Engineer: The target is a bacterial mRNA interferase: MTTPKQGDIYLVVLDPTIGTEMAKTRPGVIISNDHANKGSNRVSIVPITSSNVVKVYPFEVFLPAKSESSLTCDSKIACDQVRSIDKRRLLKKLGSVSYDTMEGIKAALRLHFAL

The starting antibody Fv, with its heavy chain (HC) and light chain (LC) each numbered sequentially, is: VH: EVQLQESGPGLVKPSQSLSLTCTVTGYSITGEYYQNWLRQLPGNKLEWMGYIDYDGNTYYNPSLKRRISITRDTSKNQFFLQLNSVTTEDTATYYCARIDYDLDSVFDYWGQGTSVTVSS VL: DIQMTQTTSSLSASLGDRVTISCRASQDIDIDLNWYQQKPDGTVKLLIYYMFILQSGVPSRFSGSGSGTDYSLTISNLDQDDIATYFCQQGKGKPLTFGGGTKLEIK

Here is the predicted structure of the unmutated complex.
Amino acid sequence: MTTPKQGDIYLVVLDPTIGTEMAKTRPGVIISNDHANKGSNRVSIVPITSSNVVKVYPFEVFLPAKSESSLTCDSKIACDQVRSIDKRRLLKKLGSVSYDTMEGIKAALRLHFAL
Amino acid sequence: EVQLQESGPGLVKPSQSLSLTCTVTGYSITGEYYQNWLRQLPGNKLEWMGYIDYDGNTYYNPSLKRRISITRDTSKNQFFLQLNSVTTEDTATYYCARIDYDLDSVFDYWGQGTSVTVSS
Amino acid sequence: DIQMTQTTSSLSASLGDRVTISCRASQDIDIDLNWYQQKPDGTVKLLIYYMFILQSGVPSRFSGSGSGTDYSLTISNLDQDDIATYFCQQGKGKPLTFGGGTKLEIK
Repeated sequence: MTTPKQGDIYLVVLDPTIGTEMAKTRPGVIISNDHANKGSNRVSIVPITSSNVVKVYPFEVFLPAKSESSLTCDSKIACDQVRSIDKRRLLKKLGSVSYDTMEGIKAALRLHFAL
Repeated sequence: EVQLQESGPGLVKPSQSLSLTCTVTGYSITGEYYQNWLRQLPGNKLEWMGYIDYDGNTYYNPSLKRRISITRDTSKNQFFLQLNSVTTEDTATYYCARIDYDLDSVFDYWGQGTSVTVSS
Repeated sequence: DIQMTQTTSSLSASLGDRVTISCRASQDIDIDLNWYQQKPDGTVKLLIYYMFILQSGVPSRFSGSGSGTDYSLTISNLDQDDIATYFCQQGKGKPLTFGGGTKLEIK
């Protein structure tokens, strides 16, 4: 497996999960920095959903269909659902977000974590 | 090469039990996979019947009302379908198929299918 | 149970055409929508999983998309080998359920 990089979109195994945690297997964006991605067996991700995309909270980022990845539906990036995961949970690279989208993710993370 | 192959009798009498075998090559049924049975009823109606997982736990479609049993023989790399008290409405093409645990609910490999007729 | 509906049961098209096969879910299933091809001899293959991801060995002229609870399979540059029945299947909830199929024929 090539080293995952910040902004990469992967199909990710999220289960097992509990309650309102985003679950199952779904796309996610690598948000950890590339120094960490190179030097660790873990990465940090935020998951993507196509559910309820008409309502986008400040800690979410809208991702239009066919804009920056192989995703063919409108979706949103749930930056409040941060997960630290083992790289073995990364099944397949699906693409990468643009610079502008990654800046949006960073802004949503800063908001969510009060940084 | 991953391969699943159904086998069993093609004709079963009403009220008896239907028994089918799926023989698996190219992967182990004790790996992180779900082994499934499906059937295609007249009118292209595909119905998921149930699975046995890598730990031997089963989950069945409620529509089969406890008539179904799925078992396995890990030493032969085979798993089995038993459907009890069959009627003519159980006439179908039966498939075995695999789900990879990581992909969840995706049937990535199918057997060829075997036709079963329930008739007097 | 989650119902999957393919309202078009049969579709005719010419070689080289682009065709779109539709599927609708009775409730939100996110991207948990898969597509299968059943050849006339009854053999079944996975084409697309998670709405848009091509299975290994599937030609890139197959693609999947969705909006709301509506999903589409598009076949570009239709080939003789594409004569088949196409099924959608939801993976969101159990029991796992399939659409009724769309039979594709070449004029």

Analyst: All structures and binding changes here are computed predictions, not measurements.

Engineer: What happens with LC aspartate 30 to tyrosine, tyrosine 50 to leucine and methionine 51 to leucine?

Analyst: This candidate is predicted to diminish binding sharply. In the starting design, LC Asp30 forms a salt bridge with target Arg26 and hydrogen-bonds to target Thr49 and Ser50. LC Tyr50 rests against target Leu11 and Thr25, and LC Met51 against target Cys73. Losing the charge and the aromatic packing may both hurt, but the candidate has no reliable pose to inspect.

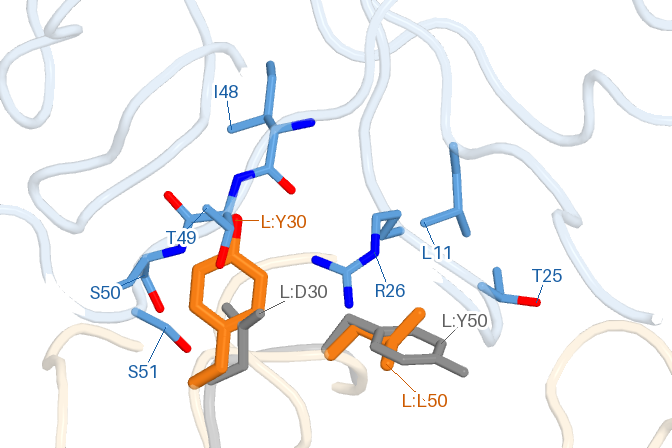
LC aspartate 30 to tyrosine and tyrosine 50 to leucine, overlaid on the earlier pose near target Arg26 and Leu11, with old side chains gray, new ones orange and target residues blue. Throughout, dashed lines are the polar contacts of just the one model drawn; the discussion ignores those that don't recur across predictions.

Engineer: And LC aspartate 30 to glutamate, tyrosine 50 to glutamine, methionine 51 to serine and lysine 92 to tyrosine?

Analyst: Predicted binding diminishes greatly, and the antibody's placement is uncertain. Glutamate keeps the charge but may be too long for the hydrogen bonds of LC Asp30, while glutamine and serine offer less hydrophobic surface. LC Lys92 only grazes target Lys24, so it has little contact to lose.

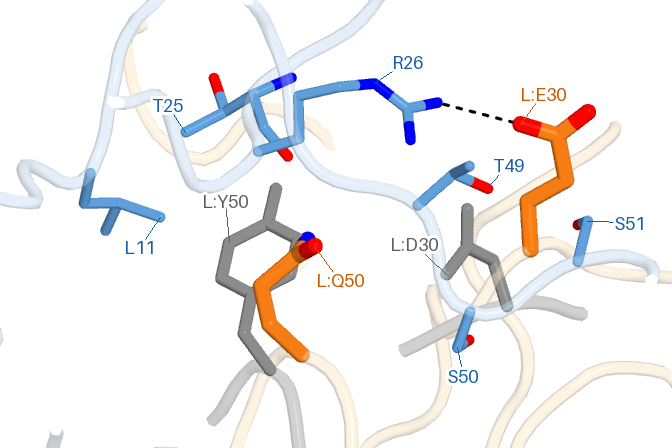
LC aspartate 30 to glutamate and tyrosine 50 to glutamine, near target Leu11, Thr25 and Arg26.

Engineer: What about LC aspartate 30 to tyrosine, methionine 51 to tyrosine and isoleucine 53 to phenylalanine?

Analyst: These are also predicted to diminish binding severely. The salt bridge is given up, and rings replace both LC Met51 and LC Ile53, which nestles against target Leu11, Lys92 and Leu94. Crowding is possible, though no dependable structure shows it.

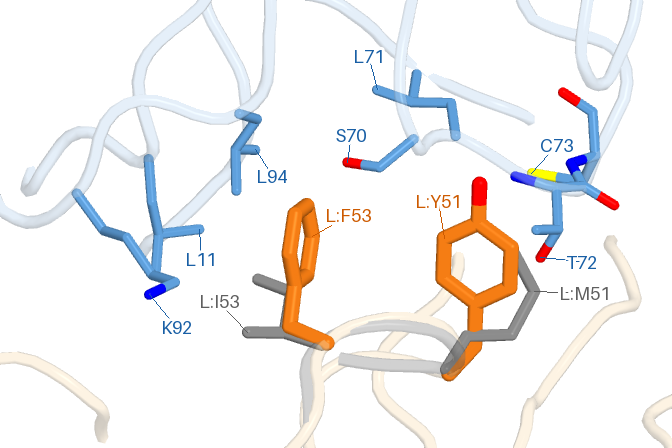
LC isoleucine 53 to phenylalanine and methionine 51 to tyrosine, overlaid on the earlier pose near target Cys73 and Leu94.

Engineer: How do LC tyrosine 49 to phenylalanine, phenylalanine 52 to isoleucine and glycine 91 to serine fare?

Analyst: They diminish predicted binding steeply, leaving no trustworthy pose. LC Phe52 lies against target Ser70, Leu71, Thr72 and Leu94, a surface that branched isoleucine may fit poorly. Serine could disturb the backbone hydrogen bond from LC Gly91 to target Lys24. LC Tyr49, in the framework, makes only marginal contact.

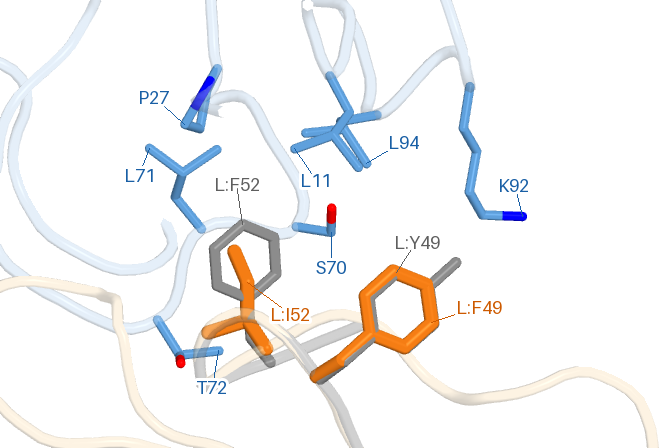
LC phenylalanine 52 to isoleucine and tyrosine 49 to phenylalanine, overlaid on the earlier pose near target Leu71 and Lys92.

Engineer: What about HC aspartate 102 to glutamate, with LC aspartate 32 to tyrosine and lysine 92 to arginine?

Analyst: This candidate is predicted to boost binding greatly and becomes the best design so far. Where LC Asp32 hardly reaches the target, tyrosine lies against target Lys24 and hydrogen-bonds to the backbone of target Thr25. A ring suits lysine's long hydrocarbon stem. HC Glu102 keeps aspartate's packing with target Val13 and Leu91 and its backbone bond to target Thr25, while LC Arg92 stays peripheral. The contacts point to LC Tyr32, but its effect is not isolated.

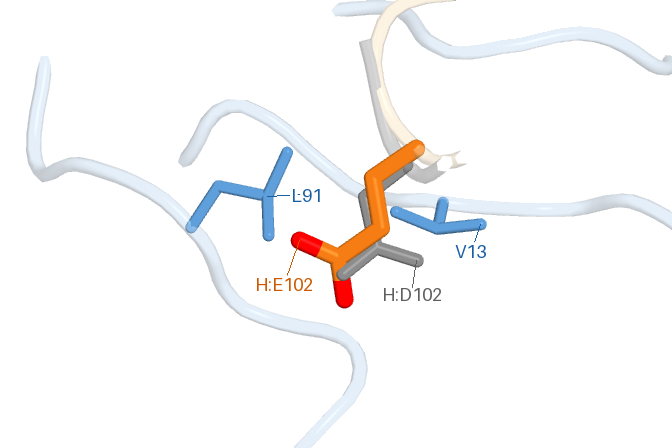
HC aspartate 102 to glutamate, beside target Val13 and Leu91.

Engineer: From that design, what do HC glycine 31 to serine, LC tyrosine 32 to aspartate and LC arginine 92 to glycine do?

Analyst: Binding is predicted to diminish heavily. Removing the ring from target Lys24 is a plausible cause, since HC Gly31 has no stable contact and LC Arg92 very little. Yet the pose becomes uncertain, whereas the starting design docks with LC Asp32, so the other changes may matter too.

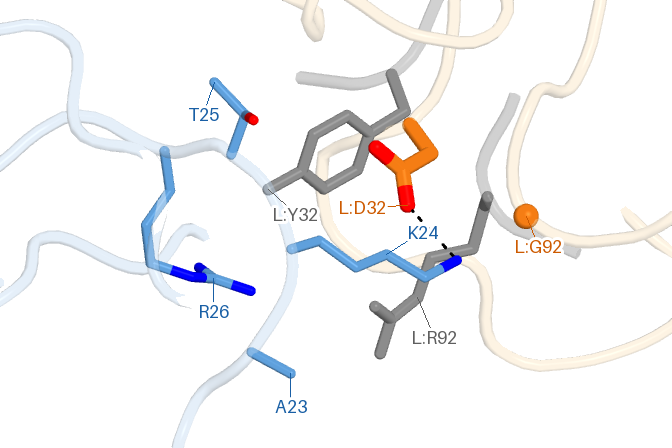
LC tyrosine 32 to aspartate and arginine 92 to glycine, near target Lys24 and Thr25.

Engineer: And HC glutamate 102 to serine, with LC aspartate 28 to threonine and aspartate 30 to tyrosine?

Analyst: They are predicted to diminish binding strongly. LC Asp28 hydrogen-bonds to target Ser51, beside the polar patch held by LC Asp30, so this CDR-L1 loop probably loses its grip. Serine also offers less surface to target Val13 and Leu91. No convincing pose emerges to check either idea.

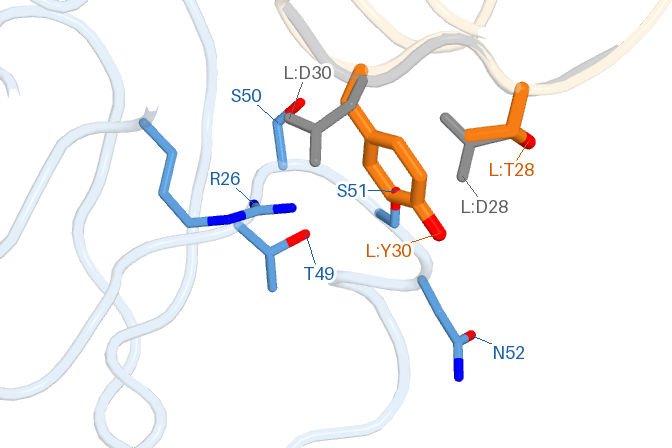
LC aspartate 30 to tyrosine and aspartate 28 to threonine, overlaid on the earlier pose near target Arg26 and Ser51.

Engineer: What comes of LC aspartate 30 to glutamate, tyrosine 32 to glutamate, methionine 51 to leucine and isoleucine 53 to phenylalanine?

Analyst: Predicted binding is greatly diminished, and the new contacts are unresolved. Acids might seem suited to target Lys24 and Arg26, but these sacrifice the ring of LC Tyr32 and the short reach of LC Asp30. Shape may matter as well as charge, although altered packing near target Cys73 and Leu11 could contribute.

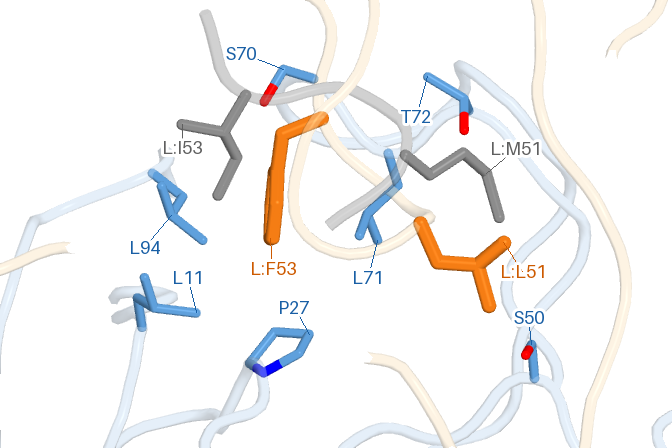
LC isoleucine 53 to phenylalanine and methionine 51 to leucine, near target Leu11, Leu71 and Leu94.

Engineer: How about HC leucine 103 to tyrosine, with LC phenylalanine 52 to glutamine, isoleucine 53 to phenylalanine and arginine 92 to glutamate?

Analyst: Together they are predicted to boost binding, making this the best design so far. LC Gln52 still sits against target Leu71 and Thr72, but adds hydrogen bonds to the target's Ser70 and Thr72 backbone and Thr72 side chain. An amide can satisfy polar groups that a phenyl ring cannot. LC Phe53 settles against target Leu94, HC Tyr103 packs against target Leu91, and the backbone of LC Glu92 bonds to target Lys24.

Elsewhere, HC Tyr101 gains a hydrogen bond to the backbone of target Asp15, while packing is lost between LC Asp30, Ile31 and Tyr50 and target Ser50, Pro27 and Leu11, respectively. No single mutation can take the credit.

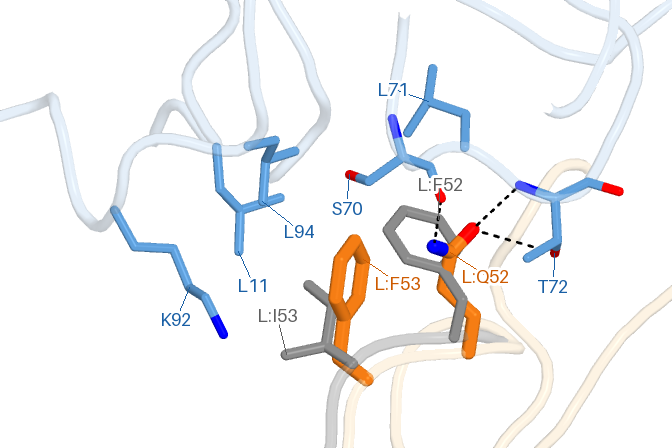
LC phenylalanine 52 to glutamine and isoleucine 53 to phenylalanine, near target Ser70, Thr72 and Leu94.

Engineer: On that background, what about LC glutamine 52 to phenylalanine, phenylalanine 53 to isoleucine and glutamate 92 to tyrosine?

Analyst: That combination is predicted to diminish binding. Packing returns at target Leu11 and Pro27, and LC Tyr92 keeps the backbone bond to target Lys24. However, the hydrogen bonds of LC Gln52 and HC Tyr101 disappear, which suggests they are worth more than the recovered packing.

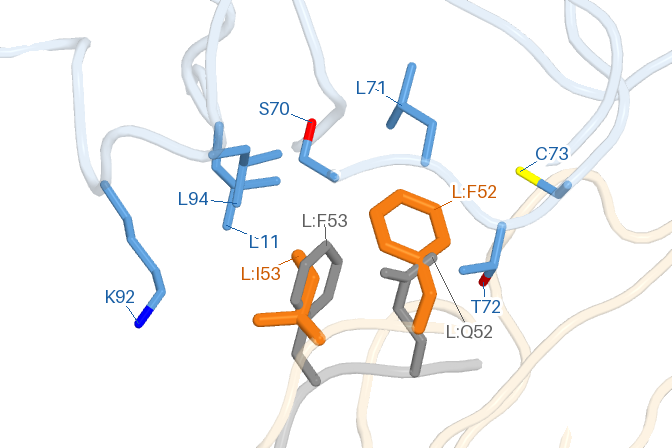
LC glutamine 52 to phenylalanine and phenylalanine 53 to isoleucine, near target Leu11, Leu71 and Cys73.

Engineer: And HC tyrosine 103 to leucine, with LC tyrosine 32 to glutamine and glutamine 52 to phenylalanine?

Analyst: Here predicted binding diminishes sharply, with no settled pose. In the best design so far, LC Tyr32 also hydrogen-bonds to target Arg26. Glutamine can form hydrogen bonds but lacks a flat face for target Lys24. That loss probably compounds the removal of the amide near target Thr72 and the ring on target Leu91.

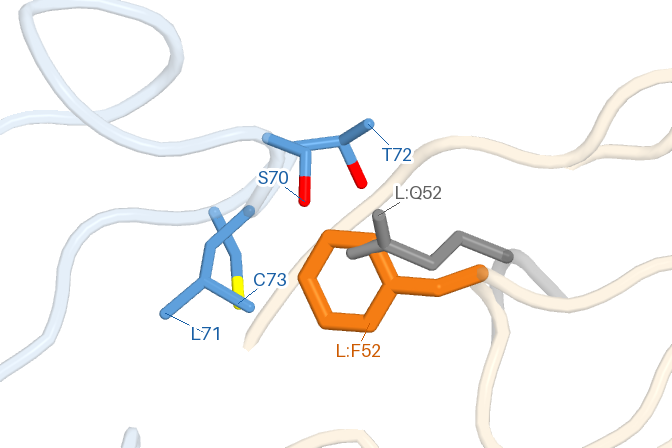
LC glutamine 52 to phenylalanine, overlaid on the earlier pose beside target Ser70 through Cys73.

Engineer: What about HC tyrosine 103 to phenylalanine and aspartate 104 to tyrosine, plus LC isoleucine 31 to arginine and tyrosine 32 to phenylalanine?

Analyst: The prediction is severely diminished binding. The salt bridge from HC Asp104 to target Lys24 is removed, as is the hydrogen-bonding hydroxyl of LC Tyr32. LC Arg31 also puts a bulky positive group in the loop facing target Arg26. Repulsion is plausible, but the pose is too uncertain to tell.

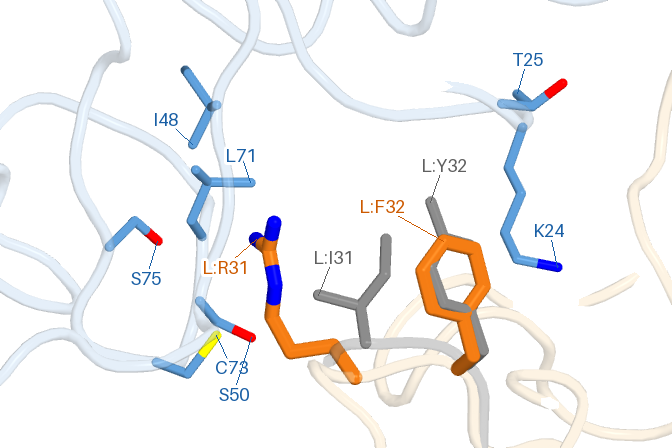
LC tyrosine 32 to phenylalanine and isoleucine 31 to arginine, overlaid on the earlier pose near target Lys24, Thr25 and Ser50.

Engineer: How do HC glutamate 102 to asparagine and aspartate 104 to serine fare alongside LC tyrosine 49 to valine and glutamate 92 to histidine?

Analyst: They are predicted to diminish binding. HC Asn102 and LC His92 preserve their predecessors' contacts, including hydrogen bonds made through the backbone. HC Ser104 cannot form the salt bridge with target Lys24, which is the likeliest cost, and LC Val49 loses a faint contact with target Leu11 and Lys92.

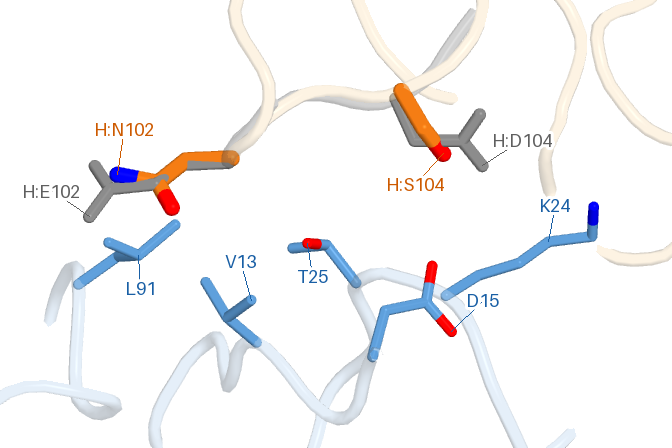
HC glutamate 102 to asparagine and aspartate 104 to serine, near target Val13, Asp15 and Lys24.

Engineer: And HC tyrosine 103 to methionine, with LC tyrosine 32 to tryptophan, tyrosine 50 to alanine and glutamine 52 to tyrosine?

Analyst: Modelled binding diminishes greatly, and no placement is dependable. Alanine removes the ring lying on target Thr25. The bulkier LC Trp32 and Tyr52 may be unable to reproduce the hydrogen bonds at target Arg26 and Thr72, and methionine may cover target Leu91 less well.

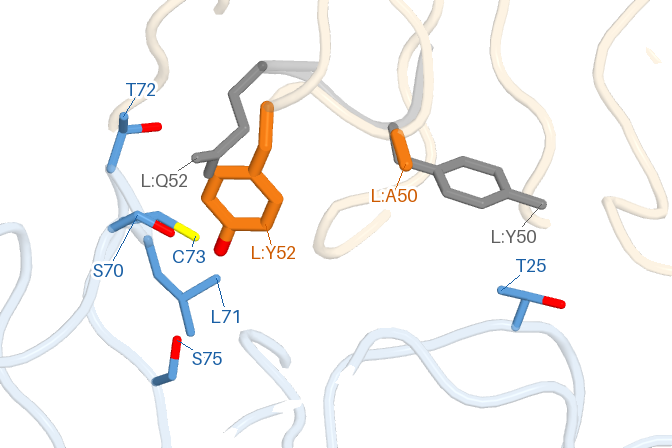
LC glutamine 52 to tyrosine and tyrosine 50 to alanine, overlaid on the earlier pose near target Thr25 and Thr72.

Engineer: What about HC glutamate 102 to lysine, with LC aspartate 30 to arginine, tyrosine 49 to serine and glutamate 92 to proline?

Analyst: This candidate is predicted to diminish binding drastically. Arginine puts a like charge opposite target Arg26, and proline may distort the CDR-L3 backbone that bonds to target Lys24. Without a credible pose, both explanations remain inferences.

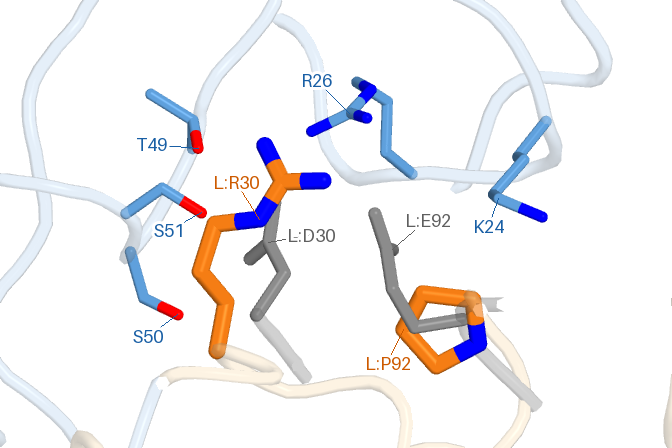
LC aspartate 30 to arginine and glutamate 92 to proline, overlaid on the earlier pose near target Lys24 and Arg26.

Engineer: Which design is best overall?

Analyst: The one carrying HC Glu102 and Tyr103 with LC Tyr32, Gln52, Phe53 and Glu92. These mutations are predicted to boost binding greatly over the start, with a confidently modelled interface. Its sequence is: VH: EVQLQESGPGLVKPSQSLSLTCTVTGYSITGEYYQNWLRQLPGNKLEWMGYIDYDGNTYYNPSLKRRISITRDTSKNQFFLQLNSVTTEDTATYYCARIDYEYDSVFDYWGQGTSVTVSS VL: DIQMTQTTSSLSASLGDRVTISCRASQDIDIYLNWYQQKPDGTVKLLIYYMQFLQSGVPSRFSGSGSGTDYSLTISNLDQDDIATYFCQQGEGKPLTFGGGTKLEIK

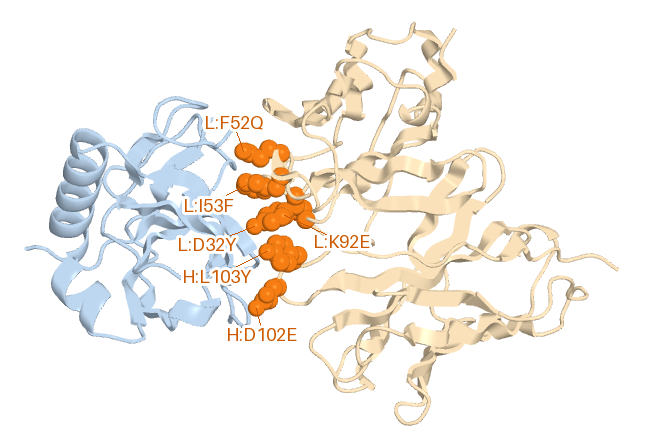
The whole final complex, with the target pale blue, the binder pale orange and side chains that differ from the start as orange spheres.

Engineer: What does this target want from a binder?

Analyst: The predictions favor short acids at its basic residues: LC Asp30 for target Arg26 and the nearby hydroxyls, and HC Asp104 for target Lys24. They favor both a ring and a hydroxyl at LC position 32, spanning target Lys24 to Arg26, and an amide at LC position 52 for the target's Ser70 to Thr72 loop. LC Asp28 adds polar contact at target Ser51, while LC Tyr50, Met51 and Phe53 and HC Tyr101, Glu102 and Tyr103 supply packing. HC position 102 and LC positions 91 and 92 hydrogen-bond through their backbones, so loop shape probably matters there.

Since the mutations always come in groups, these preferences are inferred. The predictions argue against replacing LC Asp30, even with glutamate, removing the charge of HC Asp104, or exchanging LC Tyr32, Tyr50 or Gln52.